Designing a minibinder for a peptidase M24 domain-containing protein

The target is a peptidase M24 domain-containing protein from leotiomyceta.

Target sequence: MVVEPRVNATSGEVGGKMSFLAPAFEVGRVRMLGIPVVDEGESLDIIGWEEHWDPYATLRDGLFAGKKGVKVMVDEELRDYIVRGLTSAGFKTVGLGGEVEAVRQIKTQPEIELLRAVNTGTITAIRAMRPCLTVGMTENQIMQILDNTLLSIGFEPFFDIVLIDENAALPHGGFVTGNNEIKEDSMILIDVGAHYLGYSSDVCRSIFIDPPKRSVWHKLAAILPPSTTTSQKHLKNEAEQDLLNQKLKIWNLVLSAQAAARAHFRPNNTAASVDIAARQVITAAGYGPYFTHRVGHGIGIKAHESPYLNKGNHGTRLRPGMVFTNEPGVYLTGRFGVRHEDVYLVKGSGEAENLCGREARDPWEPLPSIR

Starting binder: SRDELRRRIVKEAVVGEIVAIYRHVVRLLRGEDPEAARSLRRKIDGSDSDAPIGDVDDPVFVFDVSDLLARFRRFL

The predicted pose of the binder on its target:
Amino acid sequence: MVVEPRVNATSGEVGGKMSFLAPAFEVGRVRMLGIPVVDEGESLDIIGWEEHWDPYATLRDGLFAGKKGVKVMVDEELRDYIVRGLTSAGFKTVGLGGEVEAVRQIKTQPEIELLRAVNTGTITAIRAMRPCLTVGMTENQIMQILDNTLLSIGFEPFFDIVLIDENAALPHGGFVTGNNEIKEDSMILIDVGAHYLGYSSDVCRSIFIDPPKRSVWHKLAAILPPSTTTSQKHLKNEAEQDLLNQKLKIWNLVLSAQAAARAHFRPNNTAASVDIAARQVITAAGYGPYFTHRVGHGIGIKAHESPYLNKGNHGTRLRPGMVFTNEPGVYLTGRFGVRHEDVYLVKGSGEAENLCGREARDPWEPLPSIR
Amino acid sequence: SRDELRRRIVKEAVVGEIVAIYRHVVRLLRGEDPEAARSLRRKIDGSDSDAPIGDVDDPVFVFDVSDLLARFRRFL
Repeated sequence: MVVEPRVNATSGEVGGKMSFLAPAFEVGRVRMLGIPVVDEGESLDIIGWEEHWDPYATLRDGLFAGKKGVKVMVDEELRDYIVRGLTSAGFKTVGLGGEVEAVRQIKTQPEIELLRAVNTGTITAIRAMRPCLTVGMTENQIMQILDNTLLSIGFEPFFDIVLIDENAALPHGGFVTGNNEIKEDSMILIDVGAHYLGYSSDVCRSIFIDPPKRSVWHKLAAILPPSTTTSQKHLKNEAEQDLLNQKLKIWNLVLSAQAAARAHFRPNNTAASVDIAARQVITAAGYGPYFTHRVGHGIGIKAHESPYLNKGNHGTRLRPGMVFTNEPGVYLTGRFGVRHEDVYLVKGSGEAENLCGREARDPWEPLPSIR
Repeated sequence: SRDELRRRIVKEAVVGEIVAIYRHVVRLLRGEDPEAARSLRRKIDGSDSDAPIGDVDDPVFVFDVSDLLARFRRFL
């Protein structure tokens, strides 16, 4: 998209002429968008180029009558080969200051609907898969089932991480992860992103599998005299019970940190305040060194967009229509890790909307009900 | 039809982002954002002016929107 300054001859007001540079075979698709003409007397020009042409020389000749030295303001995220192509065609390029990122931060209602659909749908896929998880399944097998489930609903998975027990002590896993098997008391970290109509999900849950169904003999043993209390302890040794208790403690701690961060998704709060809120909860519990990343980031057409929710970002204030991940985590080297991640829309007033539906409740009920 | 509704939502999202970028540029050209105008003037000519970016001799703005159009391609 190219925008040229224009001065209205009648009012003296400054406006812009919108034009597009597209491959000739895409010109029809640009017209089908039906982009409205926003200024009086302005028309939408679409300049097509053949695949064997220099597209940047085509732009120069088509809009600027072959004039060299035309100054062009380029977005800082513009791909370097485009900037080099413009320079080789005789344009003088000047970098912008993140104006596209600033516009992208505020989601339109259609964008919010797409983000709700992909994030709710991604949670629904995890919920549908969860009853199929059994002792002996590997991280790789779970990833394959999750990918197939997302594909079956028309989503495109672009990122999935499944980490069982000690592998989850690394936030994104180790070099050789994929082979850990589910055990009865395994903490399973599932972090997944999918695209739907070009919009991104980014969701994480830390879960247990469903408890094994008790046999009739186990039910009968539960009504025996209290002298059988020692026989129930033979199902788990003291170290296994202590590990399970720590998993539950850390799971609830990370949930409390997420709730503290959620309260800061309000207009005019700083991006730093969100991270600090979650980090203070974890630090007060003595686990501060084990929360090794920012609490979240912007999300939209990209899985990772500005603003970033780190404790140093005091310069960014939250605004209605911004959408963020909220993903505190605690990672205990050699043992396990926990992360809870949901996607939140900042509202004009009141609480932020969870675009995933609801937060986790406990490790056996970490997912919203199916709609 | 669900496919017609999905095509409409994707089209509205793509057009909405293009129009939002365009409106941001027009605000800069009209001087409705003095801090951004000052920053751009420093980059253009090294001045501290907050005068509007709107002369015909002023720079043209270029944005890559190809990722937006790629989203629309899947429904056409």

Every structure and binding outcome here comes from computed predictions, not measurements.

1. Q: What does D64V do in the loop after the binder's strand?

A: Predicted affinity rises sharply. Asp64 forms a salt bridge with target Arg79, whereas valine rests against the nonpolar Leu78 next door. Binder Ile9 also gains contacts with target Leu151, Phe155 and Glu156, so the benefit may reflect how the whole binder sits more than local chemistry. This candidate becomes the template, the design on which further changes are made.

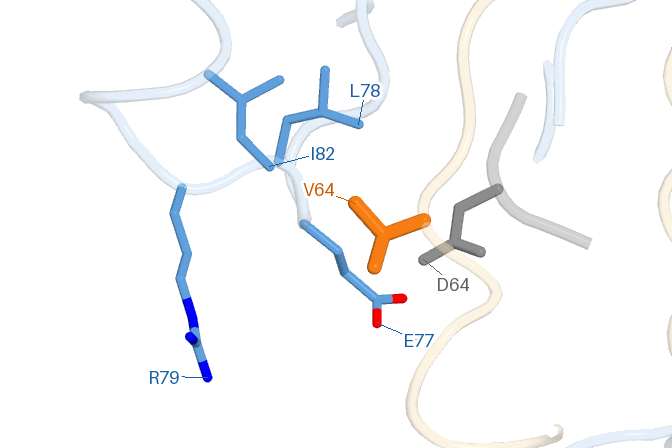
D64V near target Leu78 and Arg79, with the old side chain gray, the new one orange and target residues blue. Throughout, dashed lines are the polar contacts of just the one model drawn; only those that persist from model to model count as bonds in the text.

2. Q: How does R2Y/V25I/K43R fare, in the binder's first two helices?

A: It is predicted to bind far worse, and the template stays. Tyr2 loses arginine's hydrogen bond to target Asn148, while Ile25 still touches target Val3. Arg43 keeps the salt bridge to target Glu99 but loses lysine's contacts with Met73, Val94 and the Gly95 backbone. Conserving a charge need not conserve the fit.

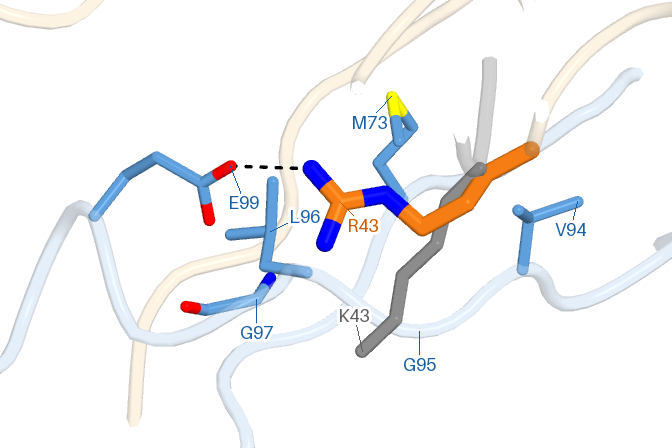
K43R beside target Met73, Val94, Gly95 and Glu99.

3. Q: What about G54S/D58L/R73K, in a binder loop and the third helix?

A: Predicted affinity falls steeply, so the changes are dropped. Leu58 makes firmer contact with target Pro5 than aspartate does, but Ser54 has no steady partner where glycine grazes the target. Lys73 loses arginine's salt bridge to target Glu26 and its contact with Arg29. The binder also shifts, making the cause hard to isolate.

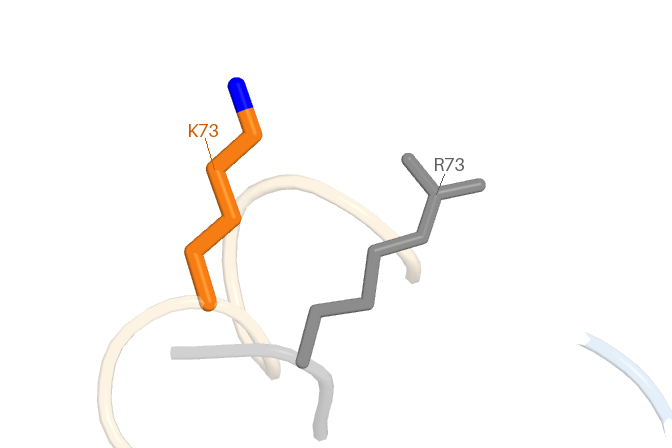
R73K, with the old binder superimposed on the new pose.

4. Q: What follows from R6E/L28A/R30E, all in the binder's first helix?

A: This is expected to be a much weaker binder, and it is set aside. It cannot be placed reliably on the target, leaving only the old contacts as clues. Arg6 touches target Leu151, Leu28 lies against target Glu99, Val100 and Val103, and Arg30 hydrogen-bonds to the target's Val14 backbone. Alanine would cover less surface, and a glutamate side chain cannot donate that bond.

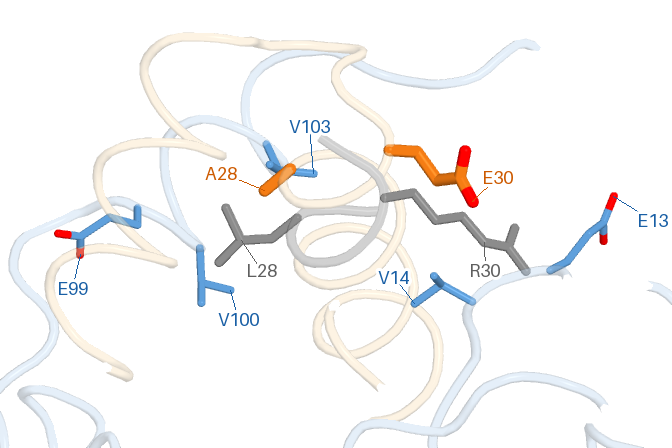
L28A/R30E overlaid on the template's pose, near target Glu13, Val14, Glu99, Val100 and Val103.

5. Q: How does the complex respond to K11L/I21Y/K43V, in the binder's first two helices?

A: The changes are predicted to destabilize it greatly and are not kept. No dependable binding arrangement emerges. In the template, Lys11 and Lys43 hydrogen-bond to the target backbone at Met32 and Gly95 respectively, which nonpolar side chains cannot do. Tyrosine may also crowd the space Ile21 occupies by target Met1 and Ile301.

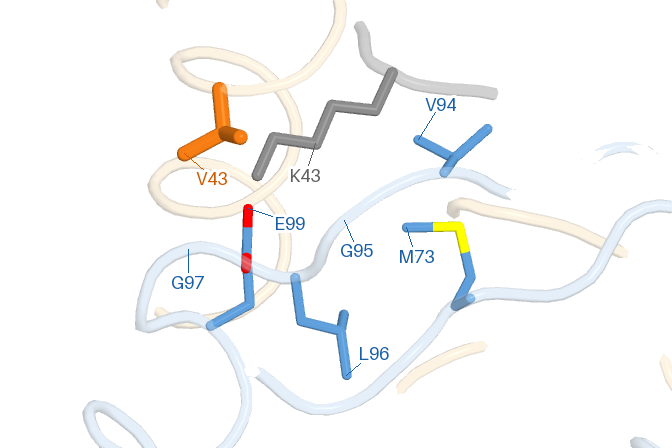
K43V overlaid on the template's pose, near target Met73, Val94, Gly95 and Glu99.

6. Q: What happens with V15Y/V60H/L69M, spanning the binder's first helix, strand and third helix?

A: Predicted affinity is about the same, so the template stands. Tyr15 trades target Leu33 for Gly34 and Pro36, while Met69 reaches beyond Leu33 to Arg29 and Val30. His60 loses valine's contacts with target Val2 and Val72 but hydrogen-bonds to Glu4. Its backbone bonds to target Lys71 and Met73 survive, which may explain the tolerance.

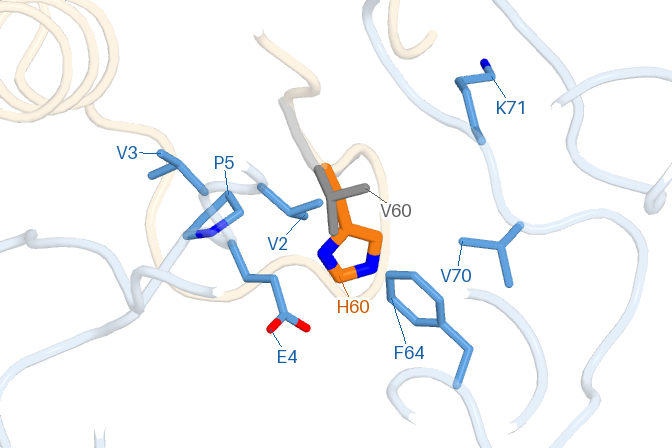
V60H among target Val2, Glu4, Phe64 and Lys71.

7. Q: Where does I9T/V10Y/V64Y lead, in the binder's first helix and the loop after its strand?

A: It is predicted to bind about as well as the template, which remains in place. The smaller Thr9 loses target Leu151 but keeps Gly154, Phe155 and Glu156, and Tyr10 meets Glu156 as valine does. Tyr64 exchanges contact with target Leu78 for a hydrogen bond to Asp75, suggesting that valine is not essential here.

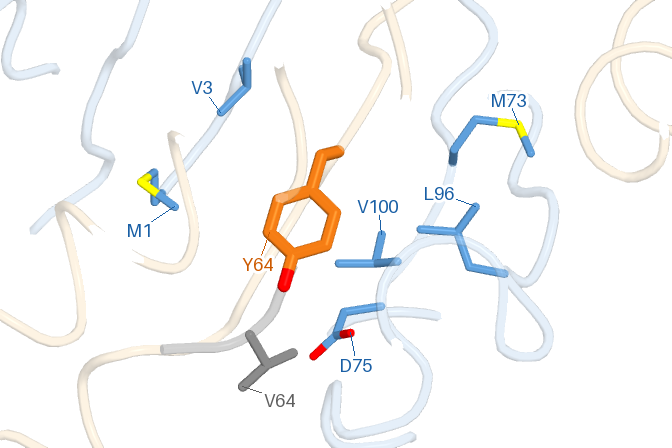
V64Y near target Met73, Asp75 and Leu96, with the old binder superimposed on the new pose.

8. Q: What is the effect of R6W/R27A/R30A, replacing arginines along the binder's first helix?

A: Predicted affinity falls a long way, and the candidate is discarded. Ala27 loses arginine's salt bridge to target Glu111 and its hydrogen bonds to the Val103 and Ile106 backbones. Ala30 only brushes target Val14, without the former hydrogen bond. The binder shifts, and Trp6 sits by target Leu114, Tyr196 and Leu197 instead of Leu151, apparently without making up for the lost polar anchors.

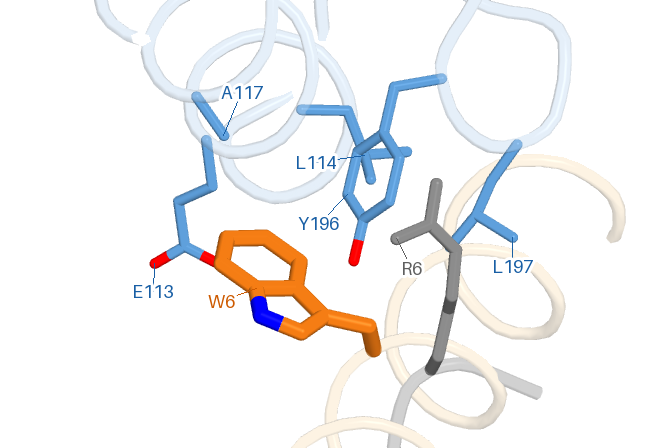
R6W near target Leu114, Tyr196 and Leu197, with the old binder superimposed on the new pose.

9. Q: And G16V/H24L/V26P, in the same helix?

A: A far weaker binder is expected, so the template holds. Val16 meets target Leu197 more fully than glycine does, but Leu24 cannot make histidine's hydrogen bonds to target Arg104 and Glu111. Pro26 touches target Val14 instead of Gly15 and, lacking a backbone amide hydrogen, may disturb the binder's helix.

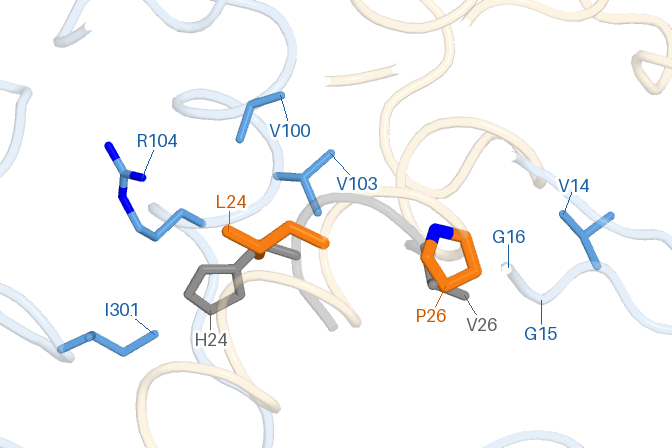
H24L/V26P with target Val14, Gly15, Val100, Arg104 and Ile301.

10. Q: What does K11Q do alone, in the binder's first helix?

A: Predicted affinity holds roughly steady, and the change is not adopted. Glutamine preserves lysine's hydrogen bond to the target's Met32 backbone and its contact with Leu33, adding a bond to the Leu33 backbone. A neutral hydrogen-bond donor seems to serve as well as a charged one here.

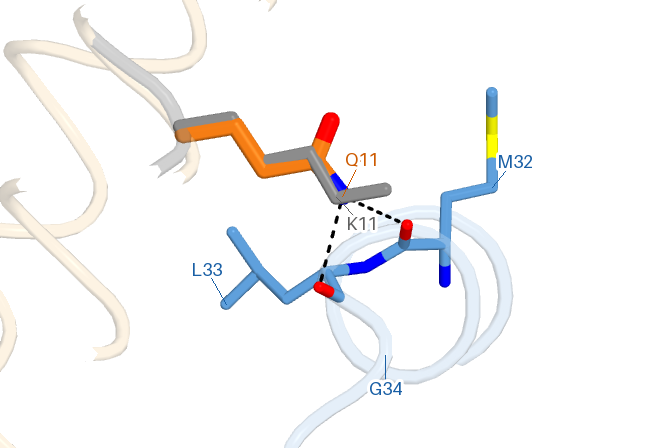
K11Q beside target Met32, Leu33 and Gly34.

11. Q: How does R27Y/I44A/L69F perform, with a change in each binder helix?

A: It is predicted to bind much worse and is left behind, with its position on the target uncertain. Tyrosine cannot reproduce Arg27's salt bridge to target Glu111, and phenylalanine may fit less easily than Leu69 against target Leu33. Ile44 bonds to target Lys71 through its backbone, which alanine could also do, so that contact explains little.

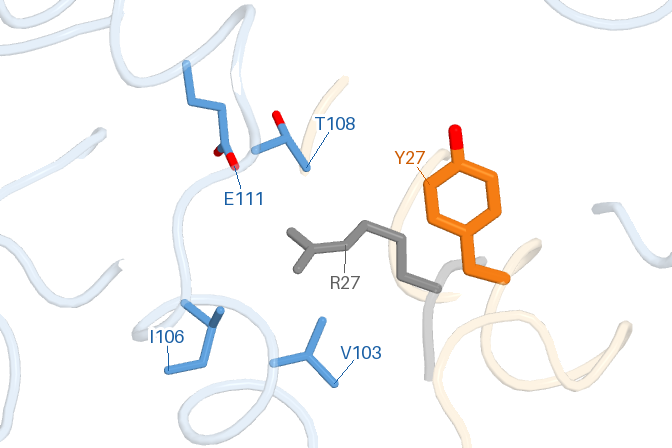
R27Y overlaid on the template's pose, near target Val103, Ile106, Thr108 and Glu111.

12. Q: What comes of R6Q/L28M/L29G, in the binder's first helix?

A: These changes are predicted to destabilize the complex severely, and none is retained. The modelled placement is too uncertain to show new contacts. Glycine removes the side chain that Leu29 sets against target Pro5 and may loosen the helix. Arg6's contact with target Leu151 and Leu28's fit against target Val100 and Val103 could suffer too.

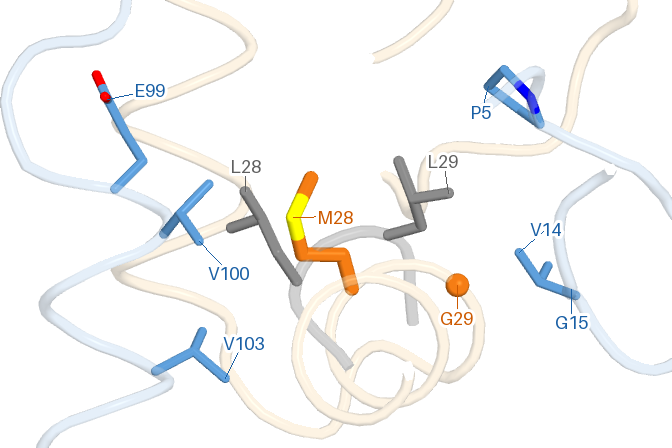
L28M/L29G overlaid on the template's pose, near target Pro5, Glu99, Val100 and Val103.

13. Q: How does D33Q play out in the loop after the binder's first helix?

A: Expected binding strength hardly moves, and the template keeps aspartate. Its salt bridge to target Arg319 becomes a hydrogen bond with glutamine, which also touches target Val103. The added contact may offset the lost charge pairing.

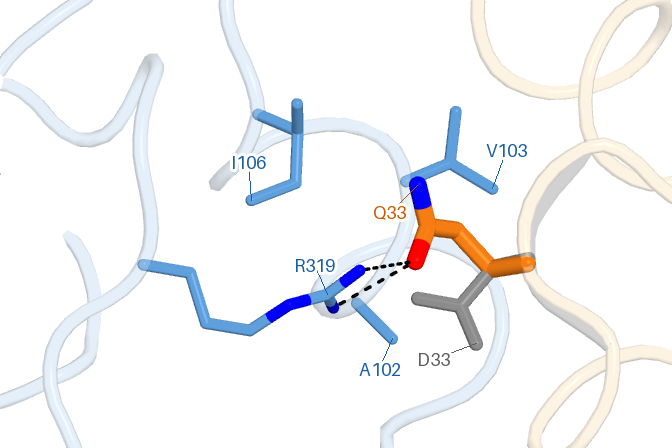
D33Q near target Val103 and Arg319.

14. Q: What results from R6W/R30W/L69I, in the binder's first and third helices?

A: Predicted affinity falls markedly, and the template is unchanged. No trustworthy bound arrangement is found. Bulky rings replace the arginines that meet target Leu151 and Val14, probably sacrificing the hydrogen bond to the Val14 backbone. Isoleucine also reshapes the side chain facing target Leu33, so no single change can be blamed.

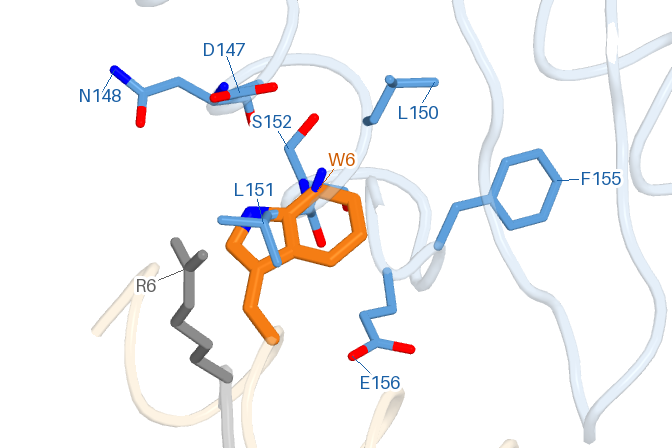
R6W overlaid on the template's pose, near target Asp147, Asn148, Leu151 and Phe155.

15. Q: What about Y22H/V64D/F75A, in the binder's first helix, the loop after its strand and its third helix?

A: It is predicted to bind better and becomes the template. His22 keeps tyrosine's contacts with target Val3, Gly16 and Met18, including the Gly16 backbone hydrogen bond, but loses Val38 and Asp39. The restored Asp64 only skims target Leu78, Arg79 and Ile82, and neither Phe75 nor Ala75 has a steady partner. Binder Leu69 and Phe72 gain contacts with target Val30 and Met32 respectively. The third helix may sit more snugly, but the contacts do not reveal which change helps.

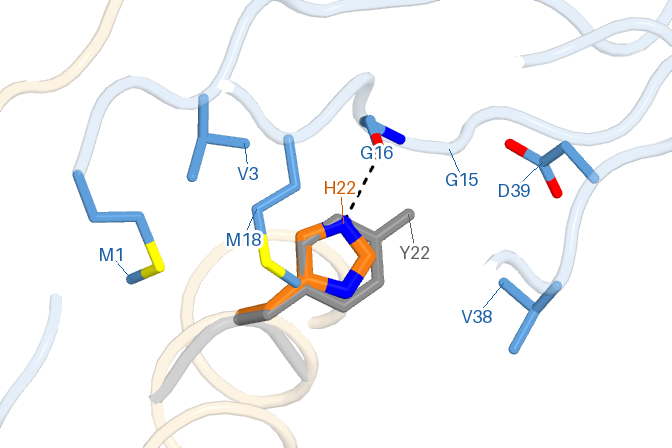
Y22H among target Val3, Gly16, Met18, Val38 and Asp39.

Candidate 15 is the best overall, predicted to bind far better than the start and with a confidently modelled interface. Because position 64 returns to aspartate, its net changes are just Y22H/F75A.

Final binder: SRDELRRRIVKEAVVGEIVAIHRHVVRLLRGEDPEAARSLRRKIDGSDSDAPIGDVDDPVFVFDVSDLLARFRRAL

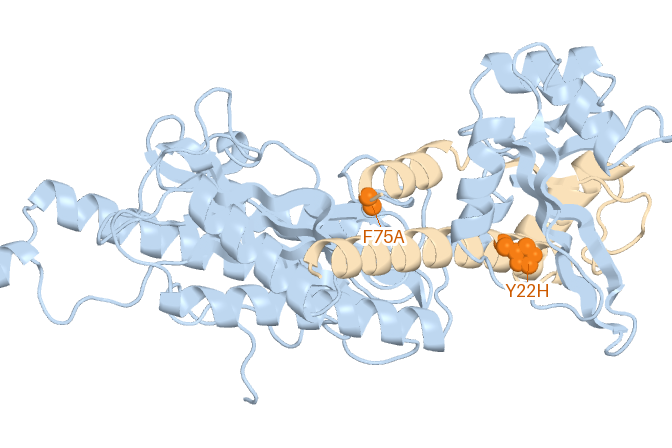
The final complex, with the target pale blue, the binder pale orange and the side chains that differ from the start as orange spheres.

The predictions favor a binder whose strand, Val60 to Phe63, pairs with the target backbone at Met1, Val3, Lys71, Met73 and Asp75. Nonpolar side chains cover other patches: binder Ile18 meets target Met18 and Phe20, binder Leu28 and Leu29 meet target Val100 and Pro5 respectively, and binder Leu69 and Phe72 meet target Leu33.

They also favor specific polar anchors on the binder: histidine at 22 and 24, arginine at 27 and 30, lysine at 43, and a donor such as lysine or glutamine at 11. Binder positions 9, 10, 15, 33, 60 and 64 accept some variety, and 75 needs no large ring. The predictions argue against stripping the anchors, replacing Arg6 or Arg73, or introducing proline or glycine into the first helix, though each of these warnings rests on changes made in combination.